The binder covers a patch of β-strands and adjoining loops on a peptidase S26 domain-containing protein from Actinomycetota. Valines, an isoleucine and a tryptophan give this surface a nonpolar character, while several arginines add positive charge. Nothing here was tested at the bench: the structures and all effects on binding are computed predictions.

Target sequence: MATGQPGRRSPVRRFRVVEASMEPTLSPGDGVVAIRSRRARRGEIRVFEHPERPDFWLIKRVDHVRGDRFEAVSDNPGAGAVDSRVFGDVPIAGSYRVVWTVSAGR

Starting design, an 82-residue minibinder: MREFKDFFDFDDDDLDDDYEELSERAVDVFKSAFEDMVRSGELTAEDLRDPERLFRKILRRTRRKLRRIARRMGFRIRFADD

Predicted starting complex, target first:
């Protein structure tokens, strides 16, 4: 628990996209709502905490699902984005599946 | 928080007023729909103990209204299952 025991953590969270690693699917400034989910499928987008940086959240596409982990890949090939090629497979537990996105005029 | 908003973990230090307002409207729409579904007996015990099932069921009922609200505010909302 990152904040001790404040009661039940919310299953639905809001995030803001701040980098270009998921362009053209997501752009900096886009809003994202995601739900904690243990049912991962190839092709969905998930938000998860960086394995080595507390409170640093990443948003990536799910490629291969391997048991209780998934391979995270960036949609933007030109962004030099950090993904599973750097940090390996990501635990499904604790990750959030994107359920909708919000953009201005896009 | 001891409210339905405990279902959503939205911080108050959000970026601009329009995005924050849209988020508040979305929570209100979800809350209203949830309350209606409780009153009508539409939710099962399985729905209530599985947040993903609950969210999906509520979203199915509310997605058109959410899209309409977002559009009126100048936003495009895209749902992952669209």
């Amino acid at each position: 628990m990152a904040t001790g025991q404040p009661g039940r953590r919310s299953p639905v969270r809001r995030f803001r996209v701040v980098e270009a690693s998921m362009e053209p699917t997501l752009s900096p400034g886009d809003g994202v709502v995601a739900i904690r989910s243990r049912r991962a499928r190839r092709g969905e987008i998930r938000v998860f905490e960086h394995p080595e940086r507390p409170d640093f959240w990443l948003i990536k596409r799910v490629d291969h699902v391997r048991g209780d982990r998934f391979e995270a890949v960036s949609d933007n090939p030109g962004a030099g984005a950090v993904d599973s090629r750097v940090f390996g497979d990501v635990p499904i537990a604790g990750s959030y599946r994107v359920v909708w996105t919000v953009s201005a005029g896009r | 928080m001891r409210e339905f908003k405990d279902f959503f973990d939205f911080d108050d230090d959000d970026l601009d007023d329009d995005y924050e307002e849209l988020s508040e409207r979305a929570v209100d729409v979800f809350k209203s729909a949830f309350e209606d579904m409780v009153r009508s007996g539409e939710l099962t015990a399985e729905d209530l103990r599985d947040p993903e099932r609950l969210f999906r069921k509520i979203l199915r009922r509310t997605r058109r209204k959410l899209r309409r609200i977002a559009r009126r505010m100048g936003f495009r909302i895209r749902f992952a299952d669209d």

The binder's long N-terminal loop runs along target residues S10 to R16, its C-terminal strand pairs with the target strand around T101, and its helices lie across the side chains in between. Mutations always refer to the binder. Each variant is compared with the parent, the best design up to that point.

D6M+L66F is predicted to weaken binding severely. In the parent, binder D6 makes a backbone hydrogen bond to target S10, and L66, in the third helix, rests against target W100. The variant cannot be placed reliably on the target. A bulkier ring at position 66 might crowd the tryptophan, but the two mutations cannot be judged separately.

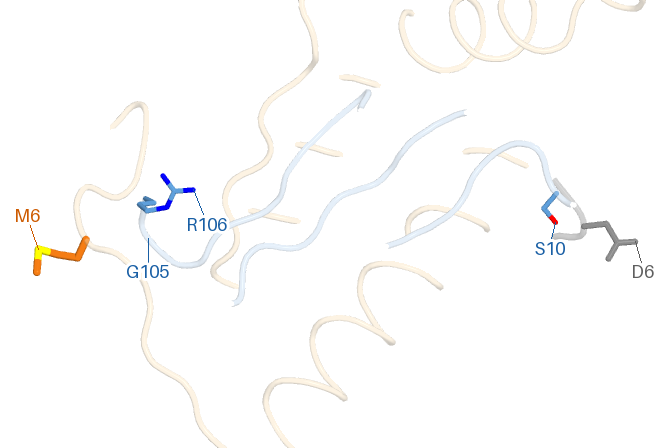
D6M near target S10, G105 and R106, with the variant laid onto the parent's pose; in the close-ups the old side chain is gray, the new one orange and target residues blue. Throughout, dashed lines are the polar contacts of just the one model drawn; a bond that most other predictions lack is treated as absent in the text.

L22R+D81N is predicted to be highly damaging. In the binder's first helix, L22 lies against target V102, whereas arginine reaches A104 instead. Binder D81 only grazes target R97, and asparagine makes no lasting contact. Other contacts rearrange, with binder F7 and Y19 leaving target V12 and R14, respectively. Placing a charge beside a valine is a plausible cost, though D81N may contribute.

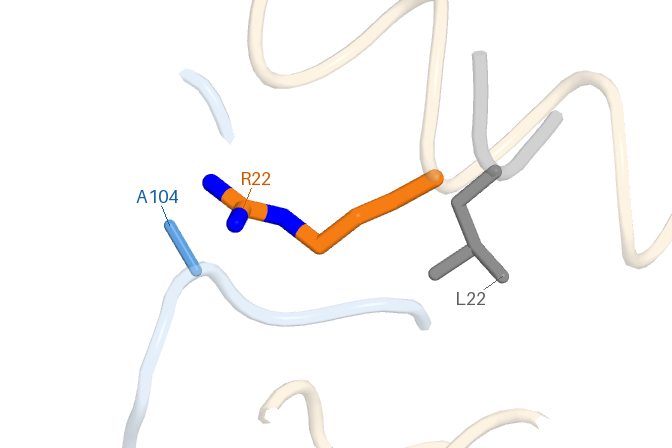
L22R and target A104, with the parent laid onto the variant's pose.

With R78A, in the binder's strand, binding is predicted to weaken sharply. The backbone hydrogen bond to target T101 survives, and the contact that disappears is elsewhere, between binder Y19 and target R14. This hardly explains so large an effect, although alanine's modest preference for strands could play a part.

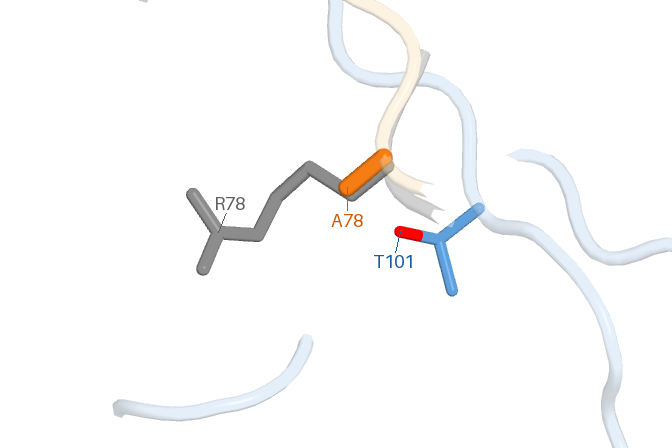
R78A beside target T101.

L15F is predicted to strengthen binding. Leucine at this position in the binder's loop touches only target R16, while phenylalanine spreads across target R14, F15, R16 and G31. Nearby, binder D12 gains a salt bridge and a backbone hydrogen bond to target R14, and binder D14 gains a backbone hydrogen bond to R16. Some packing by binder Y19, S23 and F75 is lost. The broad ring probably settles the loop against the target's strand, and this variant becomes the parent.

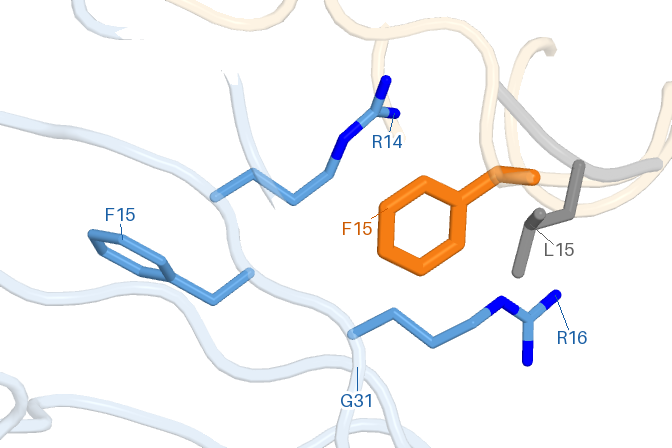
L15F among target R14, F15, R16 and G31.

For E52P, the prediction is weaker binding. Binder E52, in the third helix, forms salt bridges with target R39 and R97, hydrogen-bonds to S37 and leans on I35. Proline still touches I35 and S37 but has no carboxylate, so the loss of those polar interactions is the likely cause.

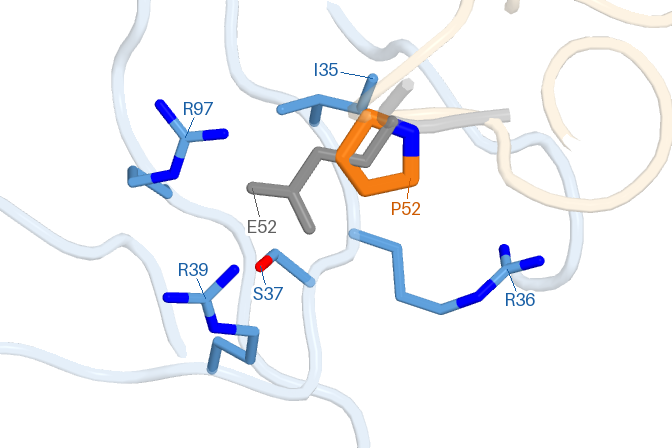
E52P with target I35, R36, S37, R39 and R97.

D6G is predicted to be tolerated. The hydrogen bond to target S10 uses the binder's backbone, so glycine keeps it, although binder D12 loses its salt bridge to target R14. The side chain at position 6 appears dispensable, but with no gain the parent is retained.

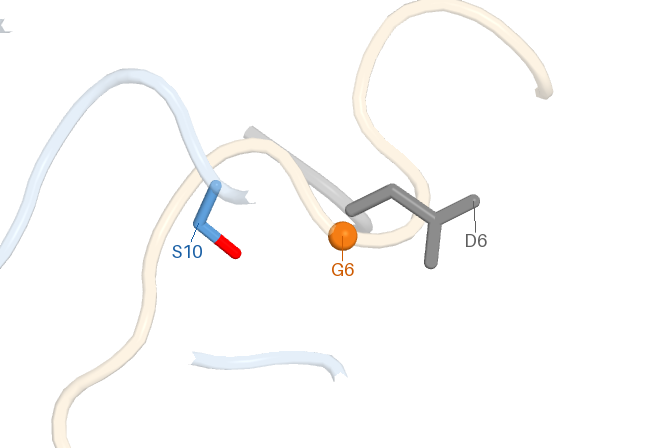
D6G next to target S10.

E20N+R56E is predicted to be advantageous. In the binder's first helix, the salt bridge from E20 to target R14 becomes a hydrogen bond from asparagine. In the third helix, R56 has no stable contact in the parent, while glutamate forms a salt bridge with target R97. Binder F10, D12 and E52 also gain packing against target V12, R14 and S37, respectively. Replacing a like charge near R97 with an opposite one is an attractive explanation, but neither mutation is tried alone. Both pass into the new parent.

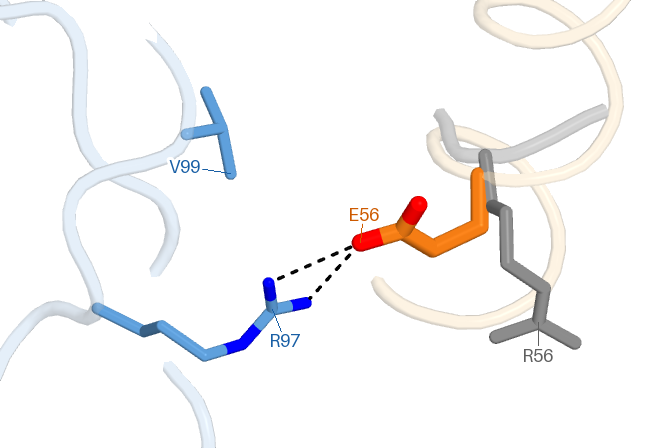
R56E with target R97 and V99.

F30L leaves predicted binding essentially unchanged. Leucine meets target W100 as phenylalanine does, suggesting that this binder position can make its nonpolar contact without an aromatic ring.

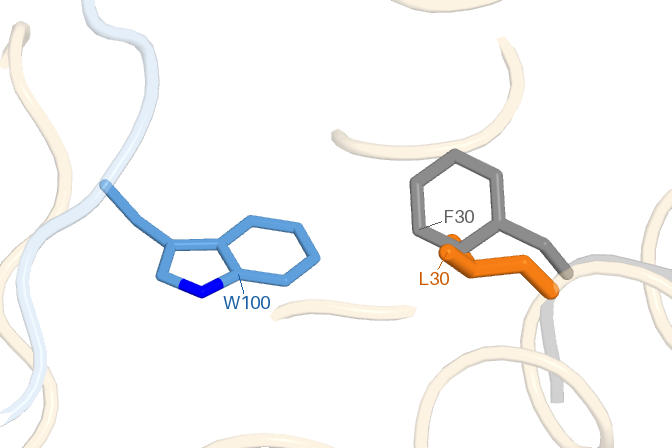
F30L against target W100.

R78Y is predicted to be tolerated. In the current parent, binder R78 hydrogen-bonds to the backbone of target T25. Tyrosine gives this up but keeps the strand pairing with T101. Binder G74 loses its backbone bond to target G105, while binder R76 gains a hydrogen bond to the backbone of target R106.

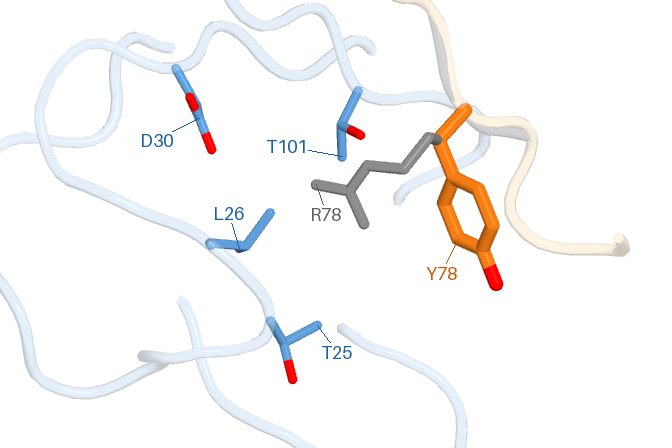
R78Y among target T25, L26, D30 and T101.

R78K is predicted to have a neutral effect. Lysine also keeps the bond to target T101 and loses the one to T25, which therefore seems unnecessary. A long or large side chain may matter more than charge here, although alanine was tried in an earlier parent.

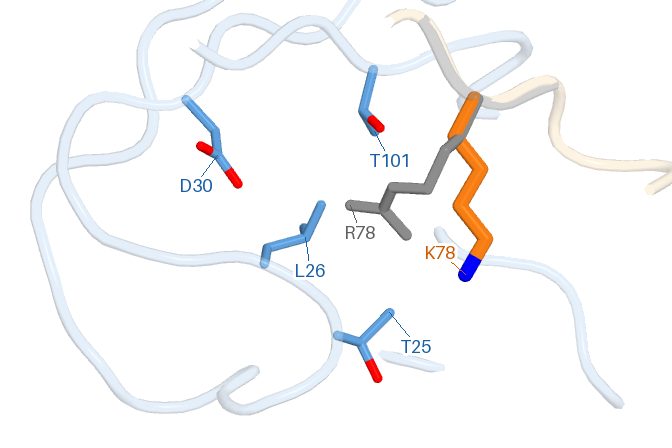
R78K among target T25, L26, D30 and T101.

A large loss of binding is predicted for L59D. Binder L59, in the third helix, sits against target W100, and with aspartate no dependable complex emerges. Burying a carboxylate beside the tryptophan would strip it of water without supplying a charged partner, which probably accounts for the result.

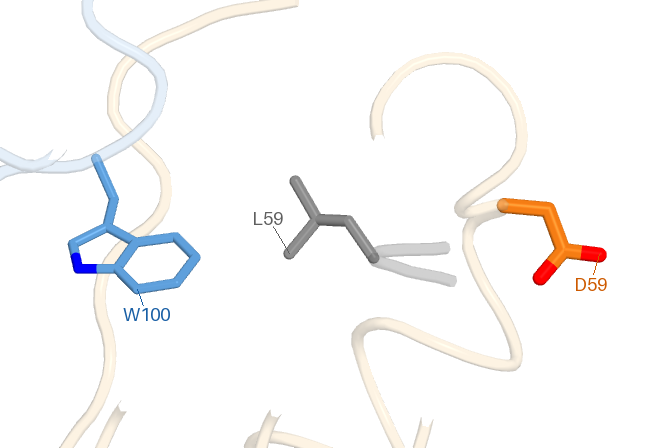
L59D near target W100, with the variant laid onto the parent's pose.

D14S makes no appreciable difference to predicted binding. This binder loop residue hydrogen-bonds to target R16 through its backbone, which serine does just as well as aspartate.

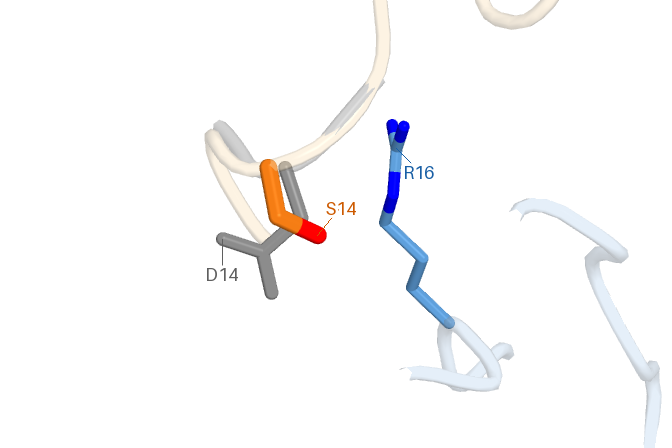
D14S beside target R16.

Y19R+F75K is predicted to weaken binding greatly. Binder Y19, in the first helix, spans target R14, G31 and V102, but arginine merely brushes R16 and G29. In the binder's strand, lysine keeps the contact that F75 makes with target V102. Binder D6 and F7 also lose their backbone bonds to target S10 and V12. Trading aromatic rings for positive charges probably suits this arginine-rich surface poorly, but each mutation's share is unknown.

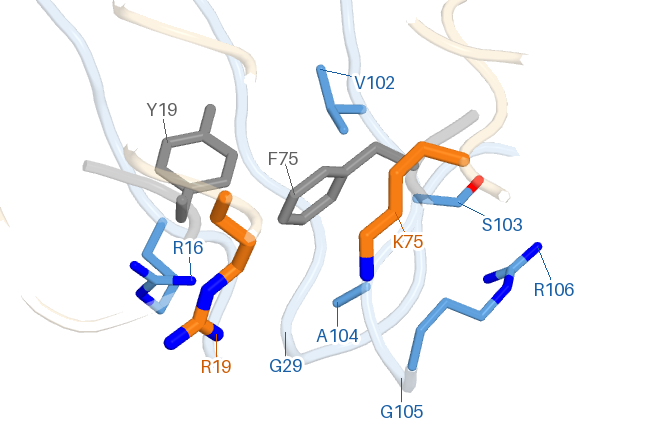
Y19R+F75K with target R16, G29, V102, S103, A104, G105 and R106.

L22F is predicted to be tolerated. Phenylalanine preserves the leucine's contact with target V102, though binder D12 loses its backbone bond to target R14. The site evidently has room for a larger nonpolar group.

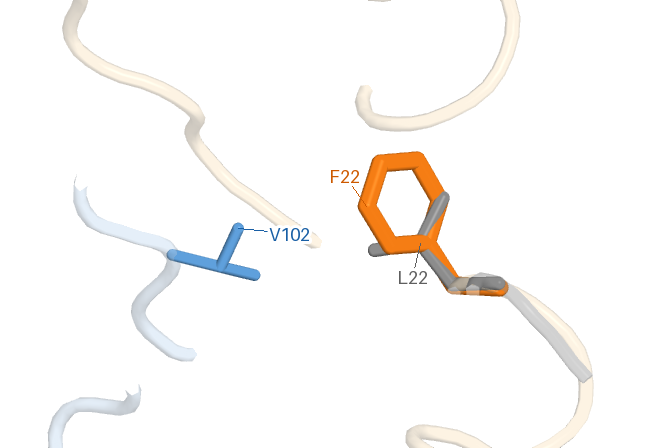
L22F against target V102.

Predicted binding holds steady with N20D. The hydrogen bond from binder N20 to target R14 becomes a salt bridge, so a polar partner appears sufficient whether or not it is charged. The parent keeps asparagine.

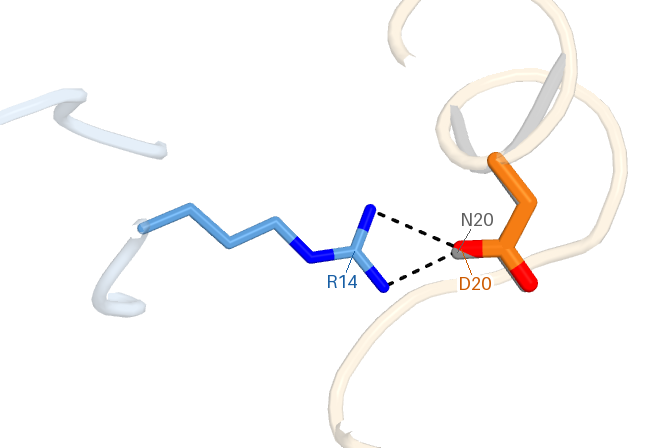
N20D facing target R14.

F79V is predicted to be severely damaging. The ring of F79, in the binder's strand, lies against target W100, whereas valine scarcely reaches W100 or V99. Binder F55 also leaves W100 and D12 stops packing against target R14, while binder L59 gains contact with V99. Although valine suits strands, it is probably too short to fill the space beside the tryptophan.

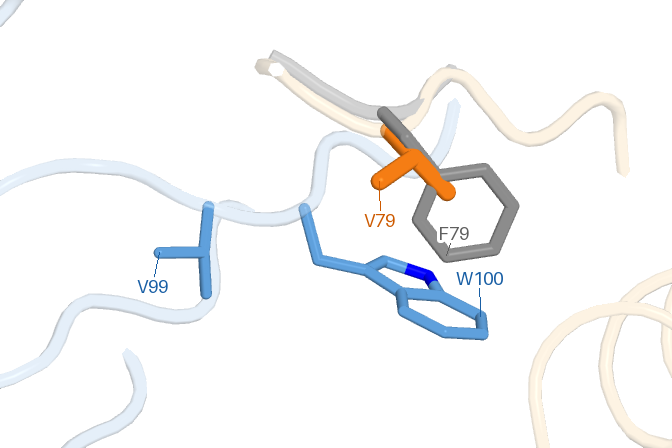
F79V near target V99 and W100.

F55L+I77V is predicted to weaken binding. Binder F55, in the third helix, spans target V12, I35, V99 and W100, of which leucine retains only V12. In the binder's strand, valine keeps the contact of I77 with W100 but loses V102. Binder A26 and L59 newly touch W100 and V99, respectively, while F7, D12 and E52 lose some packing. Shrinking both side chains probably leaves the interface underfilled, though either could be chiefly responsible.

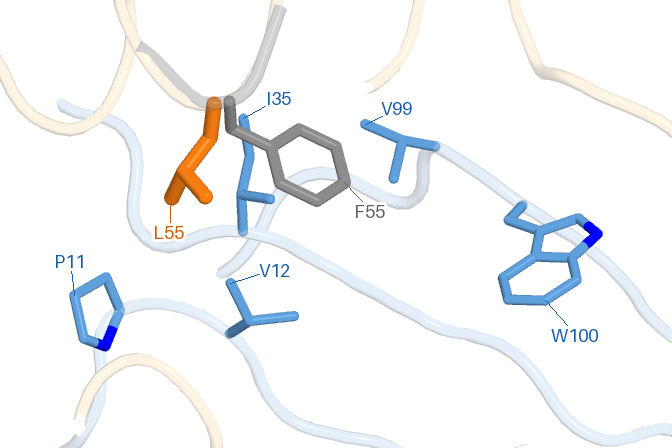
F55L with target P11, V12, I35, V99 and W100.

F30M+I77L is predicted to be tolerated. Methionine maintains the contact with target W100, and leucine, the same size as isoleucine, reaches both W100 and V102. Binder F55 slips off W100 as L59 picks up target V99, so that shift alone seems to cost little.

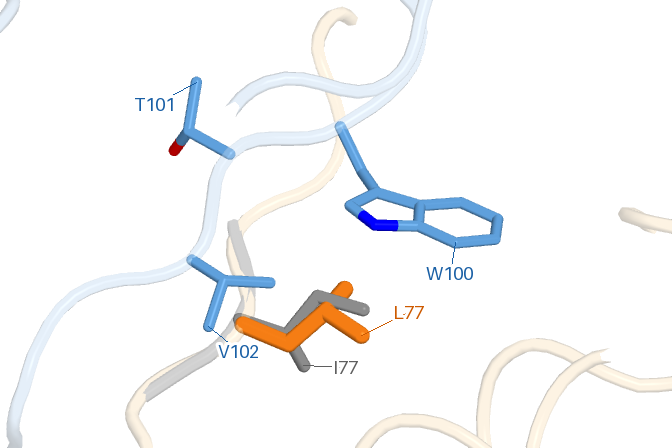
I77L beside target W100, T101 and V102.

With F7L+F30M, predicted binding again stays about level. Leucine in the binder's loop loses the ring's packing against target P11 and V12 but keeps the backbone hydrogen bond to V12, and methionine still meets target W100. The backbone at position 7 may matter more than its ring.

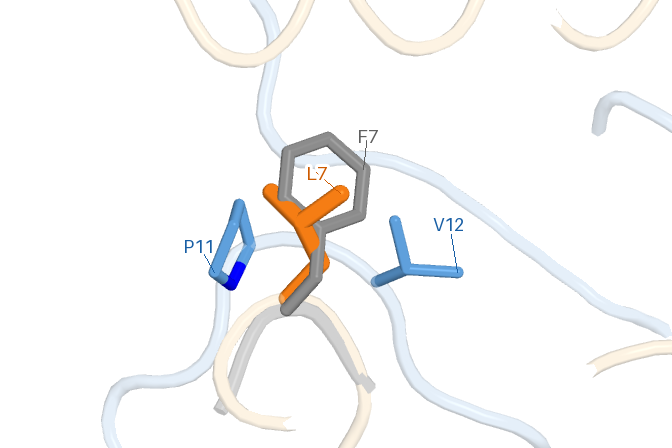
F7L near target P11 and V12.

The best design overall carries L15F+E20N+R56E. Its interface is modelled with confidence, and it is predicted to bind much more strongly than the starting design.

Final sequence: MREFKDFFDFDDDDFDDDYNELSERAVDVFKSAFEDMVRSGELTAEDLRDPERLFEKILRRTRRKLRRIARRMGFRIRFADD

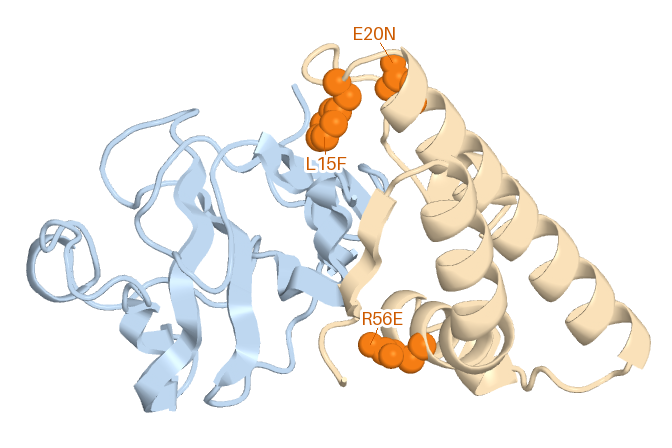
The final complex, with the target pale blue, the binder pale orange and the side chains that differ from the start shown as orange spheres.

Against this target, the predictions favor a well-filled nonpolar cluster around target W100 and V102, supplied by binder positions 22, 30, 55, 59, 66, 77 and 79. The clearest preferences are for a large ring at 79 and a nonpolar residue at 59. Position 30 accepts phenylalanine, leucine or methionine, and 22 and 77 accept conservative hydrophobic replacements. The rings at 19, 55 and 75 and the leucine at 66 are prudent to keep, though they were changed only in pairs.

Around that cluster, the predictions favor phenylalanine at binder position 15 to cover target R14 to R16, glutamate at 52 and probably 56 to pair with target R39 and R97, and a polar or acidic residue at 20 facing R14. Backbone hydrogen bonds secure the binder's loop and strand, leaving some freedom of side chain at 6, 7 and 14, while 78 accepts arginine, lysine or tyrosine. The changes to avoid are charges within the nonpolar cluster, a small side chain at 78 or 79, and removal of the carboxylate at 52.